Redesigning an antibody Fv against a DUF1488 protein

The target was a DUF1488 domain-containing protein from Pseudomonadota: MRCASASESVMSDFLLTLPEDFDRHEWATTAKGWFTGAQLTVSGKTYSLTFYDPVRLSQEIRDEFSCGNDCFFEQNLIVVRSVTRSAMERAAAFLVQSGQARSLLQIEPSSSQ

The starting Fv, with its heavy chain (HC) and light chain (LC) each numbered sequentially, was: VH: QVQLQESGPGLVKPSETLSLTCTVSGFSPSRILVHWVRQAPGKGLEWLGVINNNGQTEYNTPFTSRLTISVDTSKNQFSLKLSSVTAADTAVYYCARFGKRSGGHWGQGTLVTVSS VL: EIVLTQSPDFQSVTPKEKVTITCRASQSVSLDTHWYQQKPDQSPKLLIKHAGQSMSGIPSRFSGSGSGTDFTLTINSLEAEDAATYYCQQDYSVYGTFGQGTKLEIK

Backbone model:
């Protein structure tokens, strides 16, 4: 089903960039259940996305609280049923077409000064 | 909570096969990568290989001819076998699951000495 | 194969000084570089995840930065307890490769 009303004129084009070797190692990423190497480019802005499947996210939340932290917070967190190229591409497309990509935080350079 | 524990003999004779087991608890079988890392005395950390719950593996290139990593999901156990060992294979061996936020989970490590 | 090269291999430092350790990847690893601290006779301890995300309980004097191929671990005001060997690691690829290590000693 397509939602034609969301972000019609602003978010029509995007690029999801994955690492050069991602497809060769997708099996490991899917087994791991999280991935941080995805970058979404929309309207000249770049966003770093963090993908989880629900099982791995639950494990990470439990581990966070076991270490004594009071909350779990993560920027640009996206949950997919399984961390695969196709699932991440579909999620990125949904975020752009729905206008929700505007809520993403643009990555700050982590490079040395 | 995920916990990992290495076990195996502490002494292996040269030319024989080093065999270790990593027992893992607190995880879903469909969402784990187990890595093997070693550290020879006075040396740095050396990544050996990785396996998923389906037995798919990758090995560090120098070890491809000697290293076998396997899994028994019914026992939540991951095994490492390194054949034709020499004194250069003396090291502390770790199994680990790398975490996204929590720092992951490393076993305590087990020293394996290769000696006559 | 992704190779991580650290600099320096060794540094003798005075307490309260700023220390900078670099890690260069042979190809881009995005933000997937992590920093470990290892004290003598201890297991490695993760300090910084994903280039700049400090782990819980790590003193604020430790910080990380970088992306792509060049990464830095900074200790802003060194304390005597920071004498250790520091490793960068990447898990961008399936291989989980480590740098060769940087040993810090206190003068």
């Amino acid at each position: 089903m397509r939602c034609a009303s969301a972000s019609e004129s602003v978010m029509s084009d995007f690029l999801l960039t994955l690492p050069e070797d991602f497809d060769r190692h997708e099996w490991a990423t899917t087994a791991k259940g999280w991935f941080t190497g995805a970058q979404l480019t929309v309207s000249g802005k770049t966003y770093s996305l963090t993908f989880y499947d629900p099982v791995r996210l639950s494990q990470e939340i439990r581990d966070e609280f076991s270490c004594g932290n009071d909350c779990f917070f993560e920027q640009n967190l996206i949950v997919v049923r399984s961390v695969t190229r196709s699932a991440m591409e579909r999620a990125a497309a949904f975020l752009v077409q729905s206008g929700q990509a505007r809520s993403l935080l643009q990555i700050e350079p982590s490079s040395s000064q | 909570q995920v916990q990992l524990q290495e076990s195996g003999p502490g002494l292996v004779k040269p030319s024989e096969t080093l065999s270790l087991t990593c027992t893992v608890s607190g995880f879903s079988p469909s969402r784990i990568l187990v890595h093997w890392v070693r550290q020879a005395p006075g040396k740095g950390l050396e990544w050996l290989g990785v396996i998923n719950n389906n037995g798919q593996t990758e090995y560090n290139t120098p070890f491809t001819s000697r290293l076998t990593i396997s899994v028994d999901t019914s026992k939540n156990q991951f095994s490492l076998k390194l054949s034709s060992v020499t004194a250069a294979d003396t090291a502390v061996y770790y199994c680990a699951r790398f975490g996204k936020r929590s720092g992951g989970h490393w076993g305590q490590g087990t020293l394996v000495t290769v000696s006559s | 194969e992704i190779v991580l090269t650290q600099s320096p291999d060794f540094q003798s430092v005075t307490p309260k000084e700023k220390v900078t350790i670099t890690c260069r990847a042979s190809q881009s690893v995005s933000l997937d570089t992590h920093w470990y601290q290892q004290k003598p006779d201890q297991s490695p301890k993760l300090l910084i995840k994903h280039a700049g995300q400090s782990m819980s309980g790590i003193p604020s004097r430790f910080s990380g930065s970088g992306s792509g191929t060049d990464f830095t671990l900074t200790i802003n005001s060194l304390e005597a307890e920071d004498a250790a060997t520091y490793y960068c690691q990447q898990d961008y690829s399936v291989y989980g490769t480590f740098g060769q290590g940087t040993k810090l000693e206190i003068k």

Every structure and outcome here came from computational prediction, and none was measured in an assay.

1. The first variant carried HC G99K in CDR-H3, where the glycine only grazed target W34, R56 and E60. According to the prediction, it held the target no better or worse, so the starting design remained the running best. The lysine formed a salt bridge with target D63 while HC R97 lost its own, which suggests that one charge partner simply replaced another.

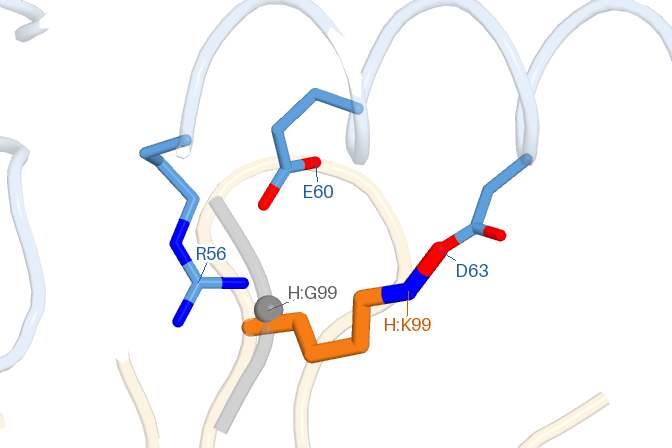
HC G99K beside target R56, E60 and D63, with the old side chain gray, the new one orange and target residues blue. Here and below, any dashes link polar atoms that lie close in one sampled model; only those that persist from model to model count as bonds in the text.

2. Next came HC R101F with LC Y95E. The CDR-H3 arginine had salt bridges to target E64 and E74 and further contacts with E60, F72 and F73, while the CDR-L3 tyrosine hydrogen-bonded to target R24. This variant was dropped as a weaker predicted binder. The phenylalanine kept only a backbone hydrogen bond to target E60, and the glutamate found no steady partner, so either swap could have been responsible.

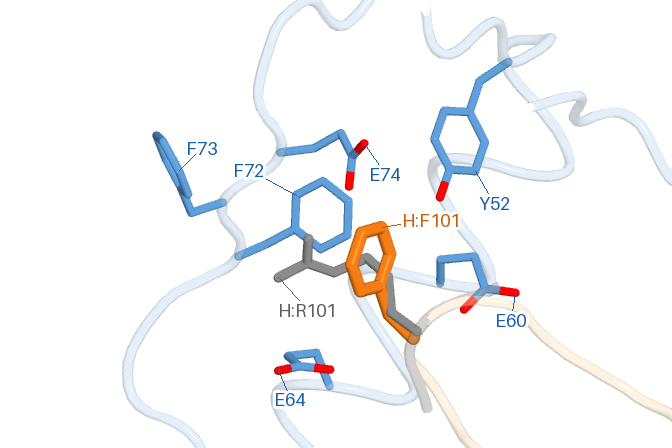
HC R101F among target Y52, E60, E64, F72, F73 and E74.

3. HC K100S was paired with LC Y95A. The CDR-H3 lysine had lain against target W34, T36, Y52 and E60 and formed a salt bridge with E74, and the tyrosine had bonded to target R24. The model marked this as probably neutral, and it was left behind. The serine hydrogen-bonded to target E60, and the alanine made no lasting contact. HC R101 settled against target W34 and E60, perhaps making up the difference.

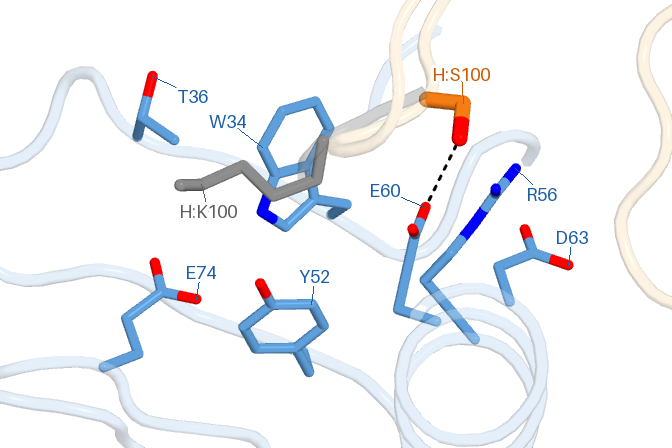
HC K100S near target W34, T36, Y52, E60 and E74.

4. Two CDR-H3 arginines changed in HC R97Y and R101L. The first had bonded to target Q59 and D63 while sitting near the like-charged R56, and the second had paired with target E64 and E74. Predicted affinity roughly matched the running best, which stayed. The tyrosine packed against and hydrogen-bonded to target R56, and the leucine rested on target E64, F72 and E74. Added packing and less repulsion may have balanced the lost salt bridges.

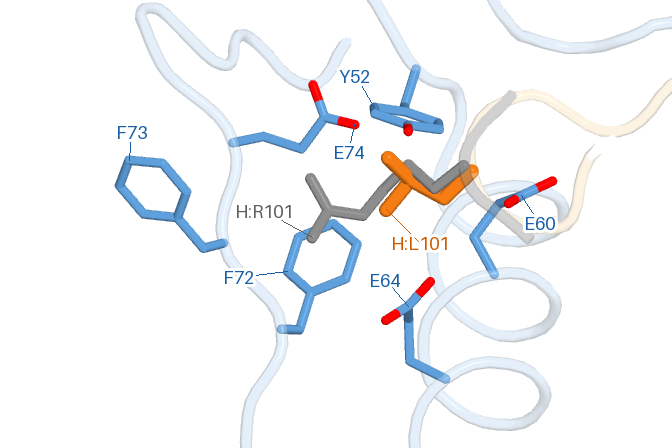
HC R101L beside target E60, E64, F72 and E74.

5. HC F27Q and LC D32L altered the first CDR of each chain, where the phenylalanine brushed target Q59 and the aspartate hydrogen-bonded to target T36. Modelled in complex, the variant seemed no different as a binder and was set aside. The glutamine stayed just as peripheral, and the leucine leaned on target T36, apparently an even trade of polar contact for packing.

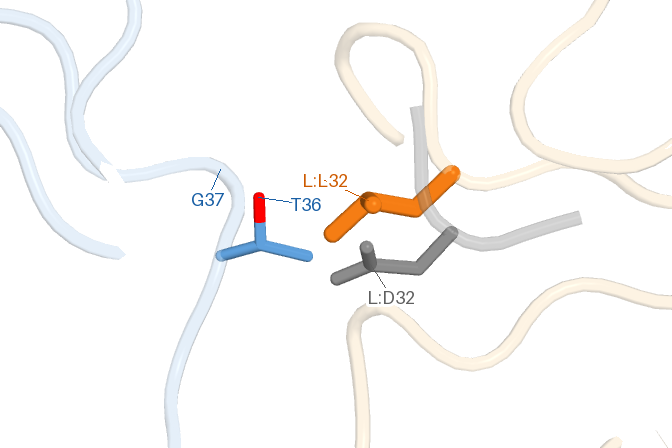
LC D32L next to target T36 and G37.

6. HC G99L and R101I replaced the lightly engaged glycine and the arginine that paired with target E64 and E74. The prediction showed much the same hold on the target, and neither swap was kept. The leucine hardly engaged, the isoleucine lay against target E60, E64, F72 and E74, and HC R97 lost its bridge to target D63. Again, aliphatic packing seemed able to stand in for the charge at HC 101.

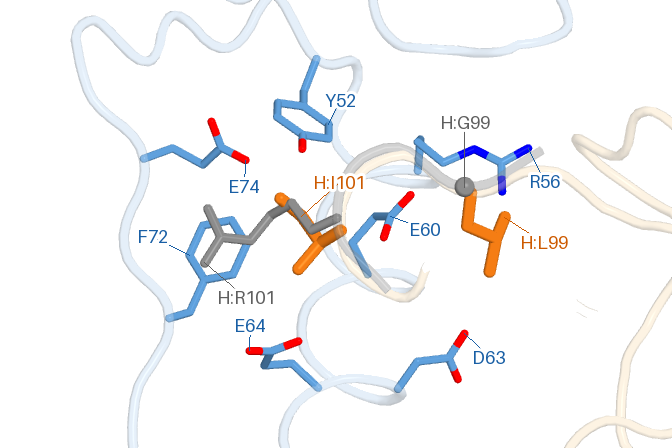
HC R101I and G99L near target R56, E60, D63, E64, F72 and E74.

7. HC K100P came with LC L31K. The old lysine had spanned target W34, T36, Y52, E60 and E74, whereas the CDR-L1 leucine had no steady contact. This one was a keeper, predicted to bind far better, and it became the running best. The proline still rested on target W34, Y52 and E60, and HC R31 gained packing against target K32 and R56, but the new LC lysine held nothing steadily. Proline may have stiffened CDR-H3 usefully, although the contacts did not explain so large a gain and neither swap was tested alone.

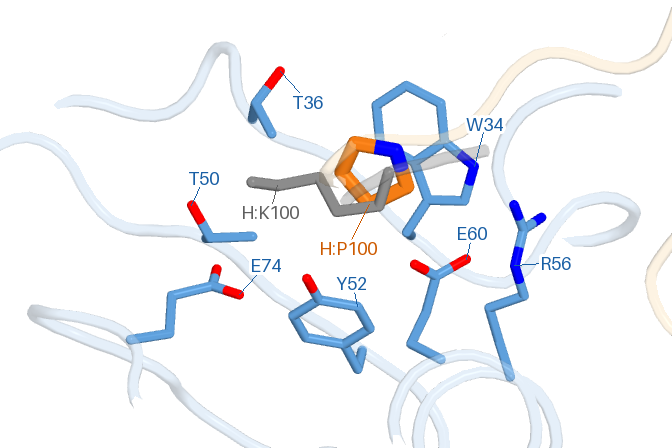
HC K100P among target W34, T36, Y52, E60 and E74.

8. HC S30W and R31Y put two aromatics into CDR-H1. The serine had made a backbone hydrogen bond to target Q59, and the arginine had a salt bridge with target D53 and lay along K32, V55 and R56. The model read this as probably a far worse binder, and it was discarded. Neither ring found a stable contact, and HC F98 lost its backbone bond to target R56. The likely cost was losing the loop's attachments with little in return.

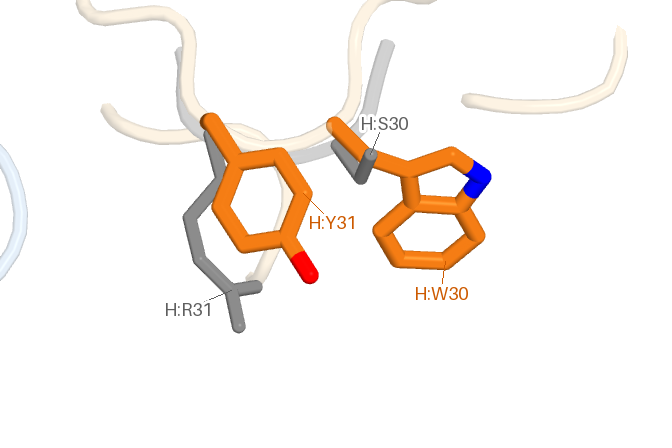
HC R31Y and S30W, with the old binder laid onto the new pose and no target residue near enough to draw.

9. HC I32L and LC S93L changed a CDR-H1 isoleucine that skimmed target A31 and a CDR-L3 serine with no steady partner. Predicted affinity increased, and both swaps entered the running best. The HC leucine remained marginal, but LC L93 nestled among target P19, D21, F22, H25 and F35 and made a backbone hydrogen bond to K32. Filling that largely nonpolar patch was the plausible reason, though the swaps were not separated.

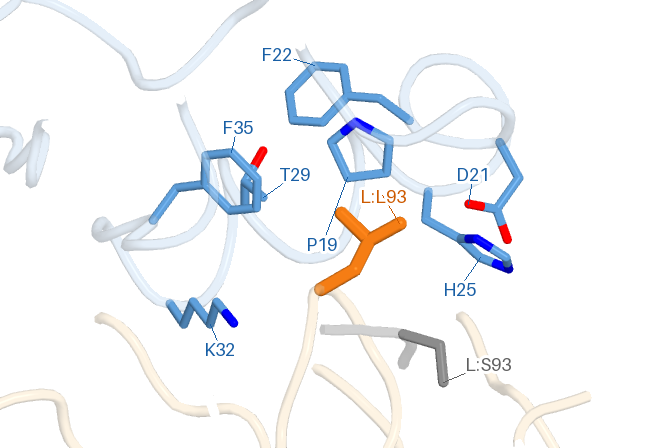
LC S93L among target P19, D21, F22, H25, K32 and F35, with the old binder laid onto the new pose.

10. HC R101P stood alone, replacing the arginine that touched target E60, F72 and F73 and paired with E64 and E74. In the modelled complex it seemed a stronger binder, and it became the running best. The proline merely grazed target D63, but the pose shifted: HC P100 gained target R56 and Q59, and HC L33 gained target A31. The benefit probably came from how two consecutive prolines shaped the loop and seated the Fv.

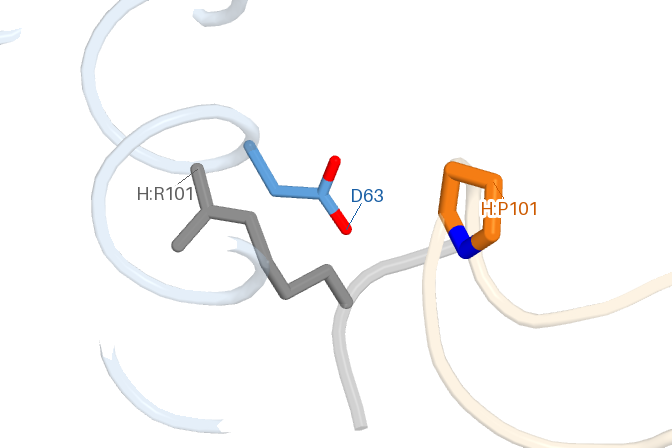
HC R101P near target D63, with the old binder laid onto the new pose.

11. HC P101F and LC V94A exchanged that proline, lightly touching target D63, and a CDR-L3 valine resting on target H25, W27 and A28. According to the prediction, the hold weakened, so both were rejected. The phenylalanine only brushed target Q59, and the alanine kept target H25 and W27 but no longer reached A28. A changed CDR-H3 shape, thinner CDR-L3 packing or both could account for it.

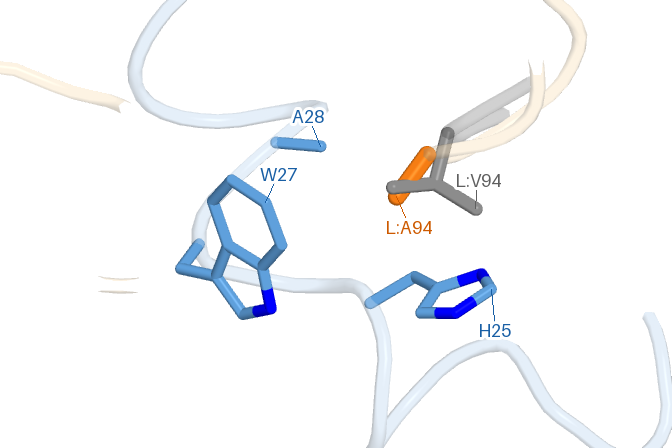
LC V94A beside target H25, W27 and A28.

12. LC L93H and Y95N both fell in CDR-L3. The leucine had sat against target D21, F22, H25 and F35, and the tyrosine by now hydrogen-bonded to target D21. The variant was dropped, with far worse predicted binding. The histidine offered only a hydrogen bond to target D21, and the asparagine made no steady contact. A polar bond was apparently poor compensation for leaving the aromatic patch uncovered, though both swaps may have contributed.

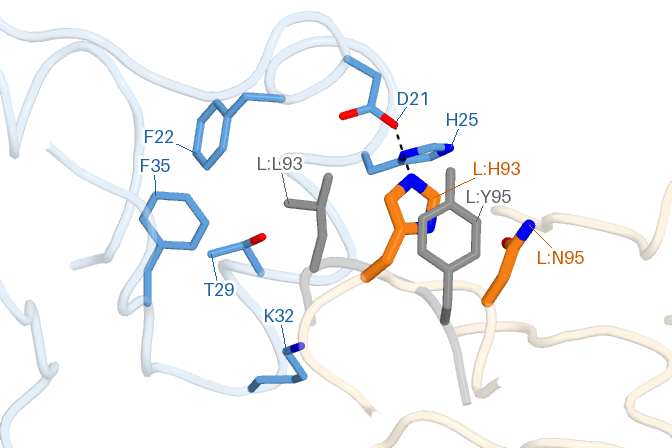
LC L93H and Y95N near target D21, F22, H25, K32 and F35.

13. LC S56F accompanied LC L93Q. The CDR-L2 serine had bonded to the backbone of target S66 and touched C67, while the leucine covered the patch around target F22 and F35. The computed verdict was probably a worse binder, and the running best stood. The phenylalanine lay on target S66 and C67. The glutamine reached target P19, D21 and K32 but gave up F22, H25 and F35, again suggesting a preference for a hydrophobic side chain there.

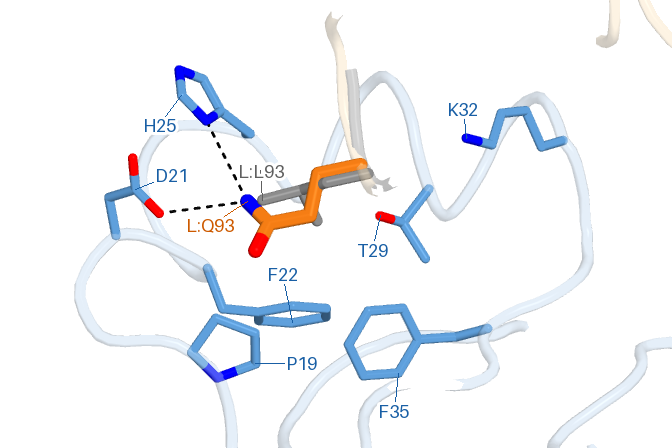
LC L93Q among target P19, D21, F22, H25, K32 and F35.

14. HC P101V and LC Y95I replaced the proline grazing target D63 and the tyrosine bonded to target D21. Predicted affinity fell far below the running best, which was retained. The valine engaged target E60 and F72, the isoleucine had no lasting partner, and the pose moved. HC L33 lost target A31 and HC P100 lost target R56, so the variant may have undone the seating that arrived with the second proline.

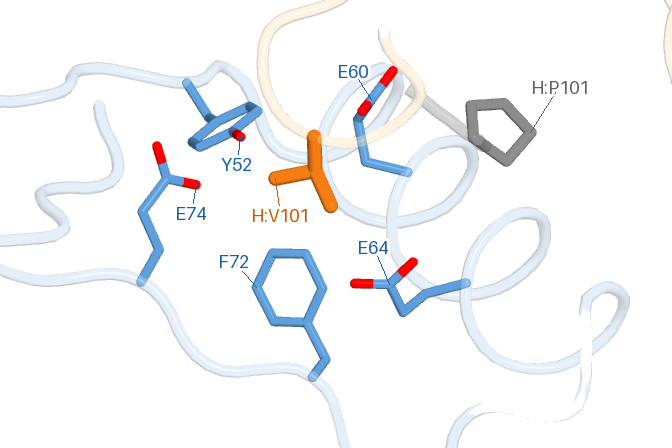
HC P101V near target Y52, E60, E64, F72 and E74, with the old binder laid onto the new pose.

15. The single swap HC L33F enlarged a CDR-H1 residue lying on target W27, A28, A31 and K32. Modelled with the target, it appeared a weaker binder and was not kept. The ring touched the same residues, but hydrogen bonds vanished between HC E58 and target H25, LC S56 and target S66, and LC Y95 and target D21. Extra bulk against this helix probably nudged the wider interface out of register.

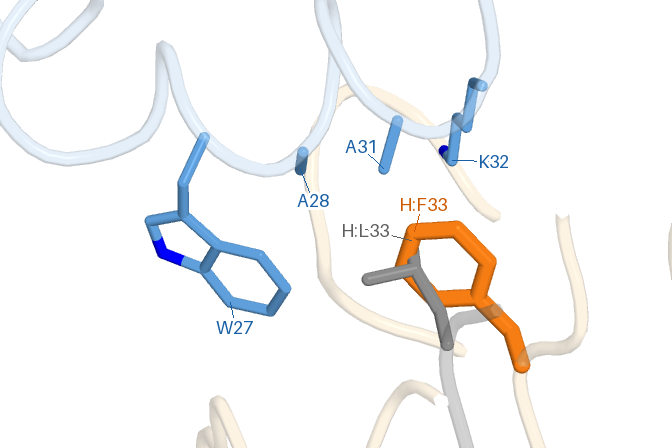
HC L33F against target W27, A28, A31 and K32.

16. HC S30R and LC S30T changed a serine in each chain's first CDR. The HC serine skimmed target A31, and the LC serine touched target T36, bonding to both its side chain and its backbone. The prediction made the hold no better or worse, leaving the running best unchanged. The arginine stayed peripheral, and the threonine kept all but the backbone bond, presumably too small a difference to matter.

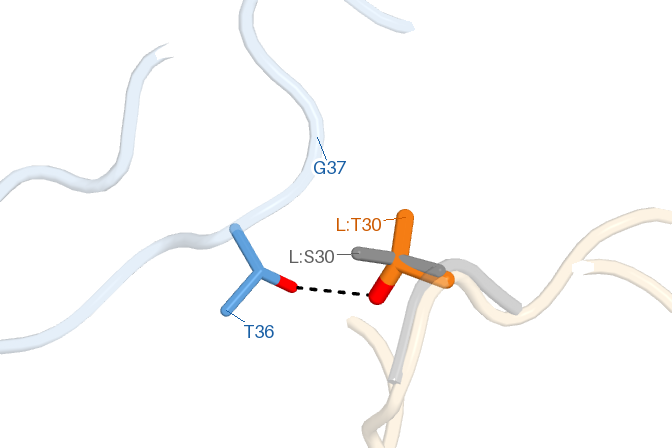
LC S30T next to target T36 and G37.

17. LC Q53M replaced a CDR-L2 glutamine that hydrogen-bonded to target E64. It brought no predicted gain or loss and was not carried forward. The methionine stretched along target D63, E64 and C67, while LC S56 lost its bond to the backbone of target S66. The new packing seemed to offset the missing hydrogen bonds.

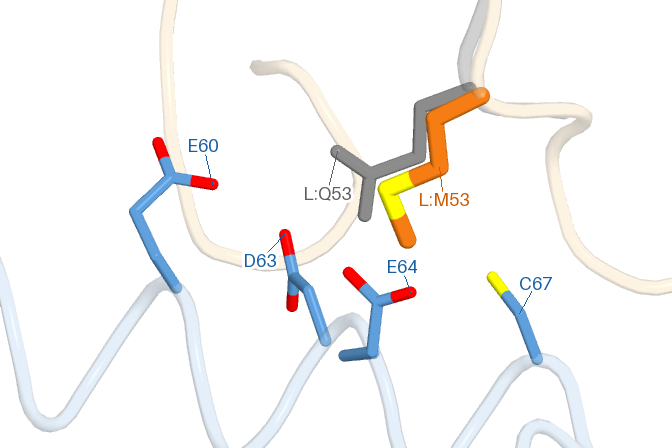
LC Q53M beside target E60, D63, E64 and C67.

18. HC P100Y was combined with LC V94T. The proline had rested on target R56, Q59 and E60, and the valine on target H25, W27 and A28. The model rated the change as probably neutral, and the running best stayed. The tyrosine met target K32, R56 and Q59, while the threonine preserved the valine's packing and added a hydrogen bond to target H25. These contacts may have balanced the hydrogen bonds lost from HC E58 and LC Y95.

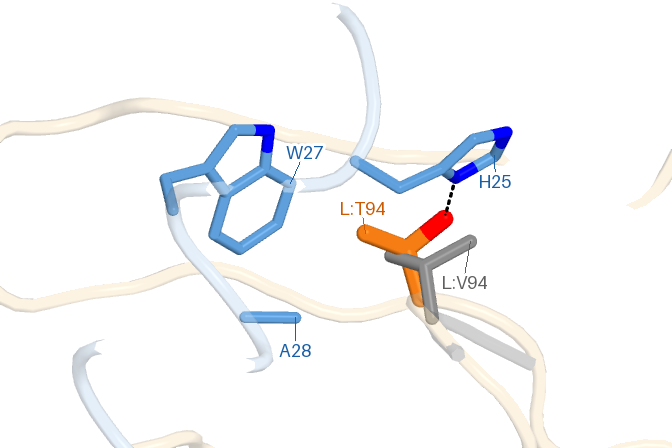
LC V94T beside target H25, W27 and A28.

The overall best was variant 10, predicted to bind far better than the start and modelled with a confident interface. It carried HC I32L, K100P and R101P together with LC L31K and S93L: VH: QVQLQESGPGLVKPSETLSLTCTVSGFSPSRLLVHWVRQAPGKGLEWLGVINNNGQTEYNTPFTSRLTISVDTSKNQFSLKLSSVTAADTAVYYCARFGPPSGGHWGQGTLVTVSS VL: EIVLTQSPDFQSVTPKEKVTITCRASQSVSKDTHWYQQKPDQSPKLLIKHAGQSMSGIPSRFSGSGSGTDFTLTINSLEAEDAATYYCQQDYLVYGTFGQGTKLEIK

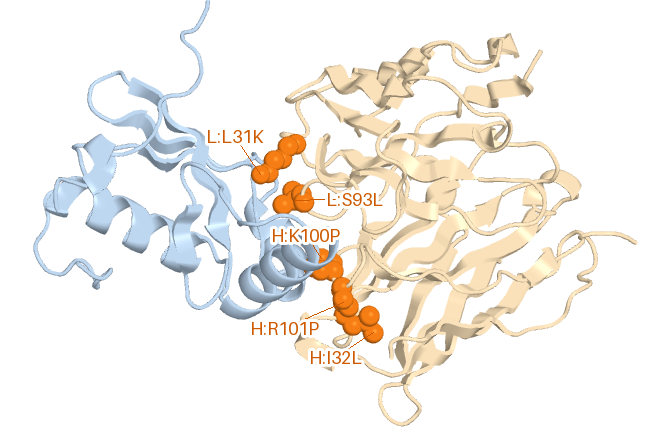
The final complex, with the target pale blue, the binder pale orange and side chains that differ from the start as orange spheres.

So what did this target want from a binder? The predictions favored well-fitted nonpolar side chains around its W27 helix: leucine at LC 93 against target F22, H25 and F35, leucine at HC 33 along the helix, and a valine-sized residue at LC 94, where threonine was tolerated. In CDR-H3 they favored proline at HC 101, the only improvement isolated by a single swap, apparently for shape more than contact. Proline at HC 100 sat against target R56, Q59 and E60, although tyrosine was tolerated there in a paired swap.

Polar contacts surrounded this core. In the final model, HC R31 paired with target D53, HC E58 with target R24, LC K49 with target E60 and D63, and LC K31, initially idle, with target E74. LC S30 and D32 hydrogen-bonded to target T36, and LC Y95 to target D21. Trading hydrogen bonds for packing at LC 32 or LC 53 brought no predicted advantage.

The predictions argued against phenylalanine at HC 33. With less certainty about each swap, because they came in pairs, they also disfavored polar residues at LC 93, aromatics at HC 30 and 31, alanine at LC 94 and, once the final pose was established, replacing HC P101 or LC Y95.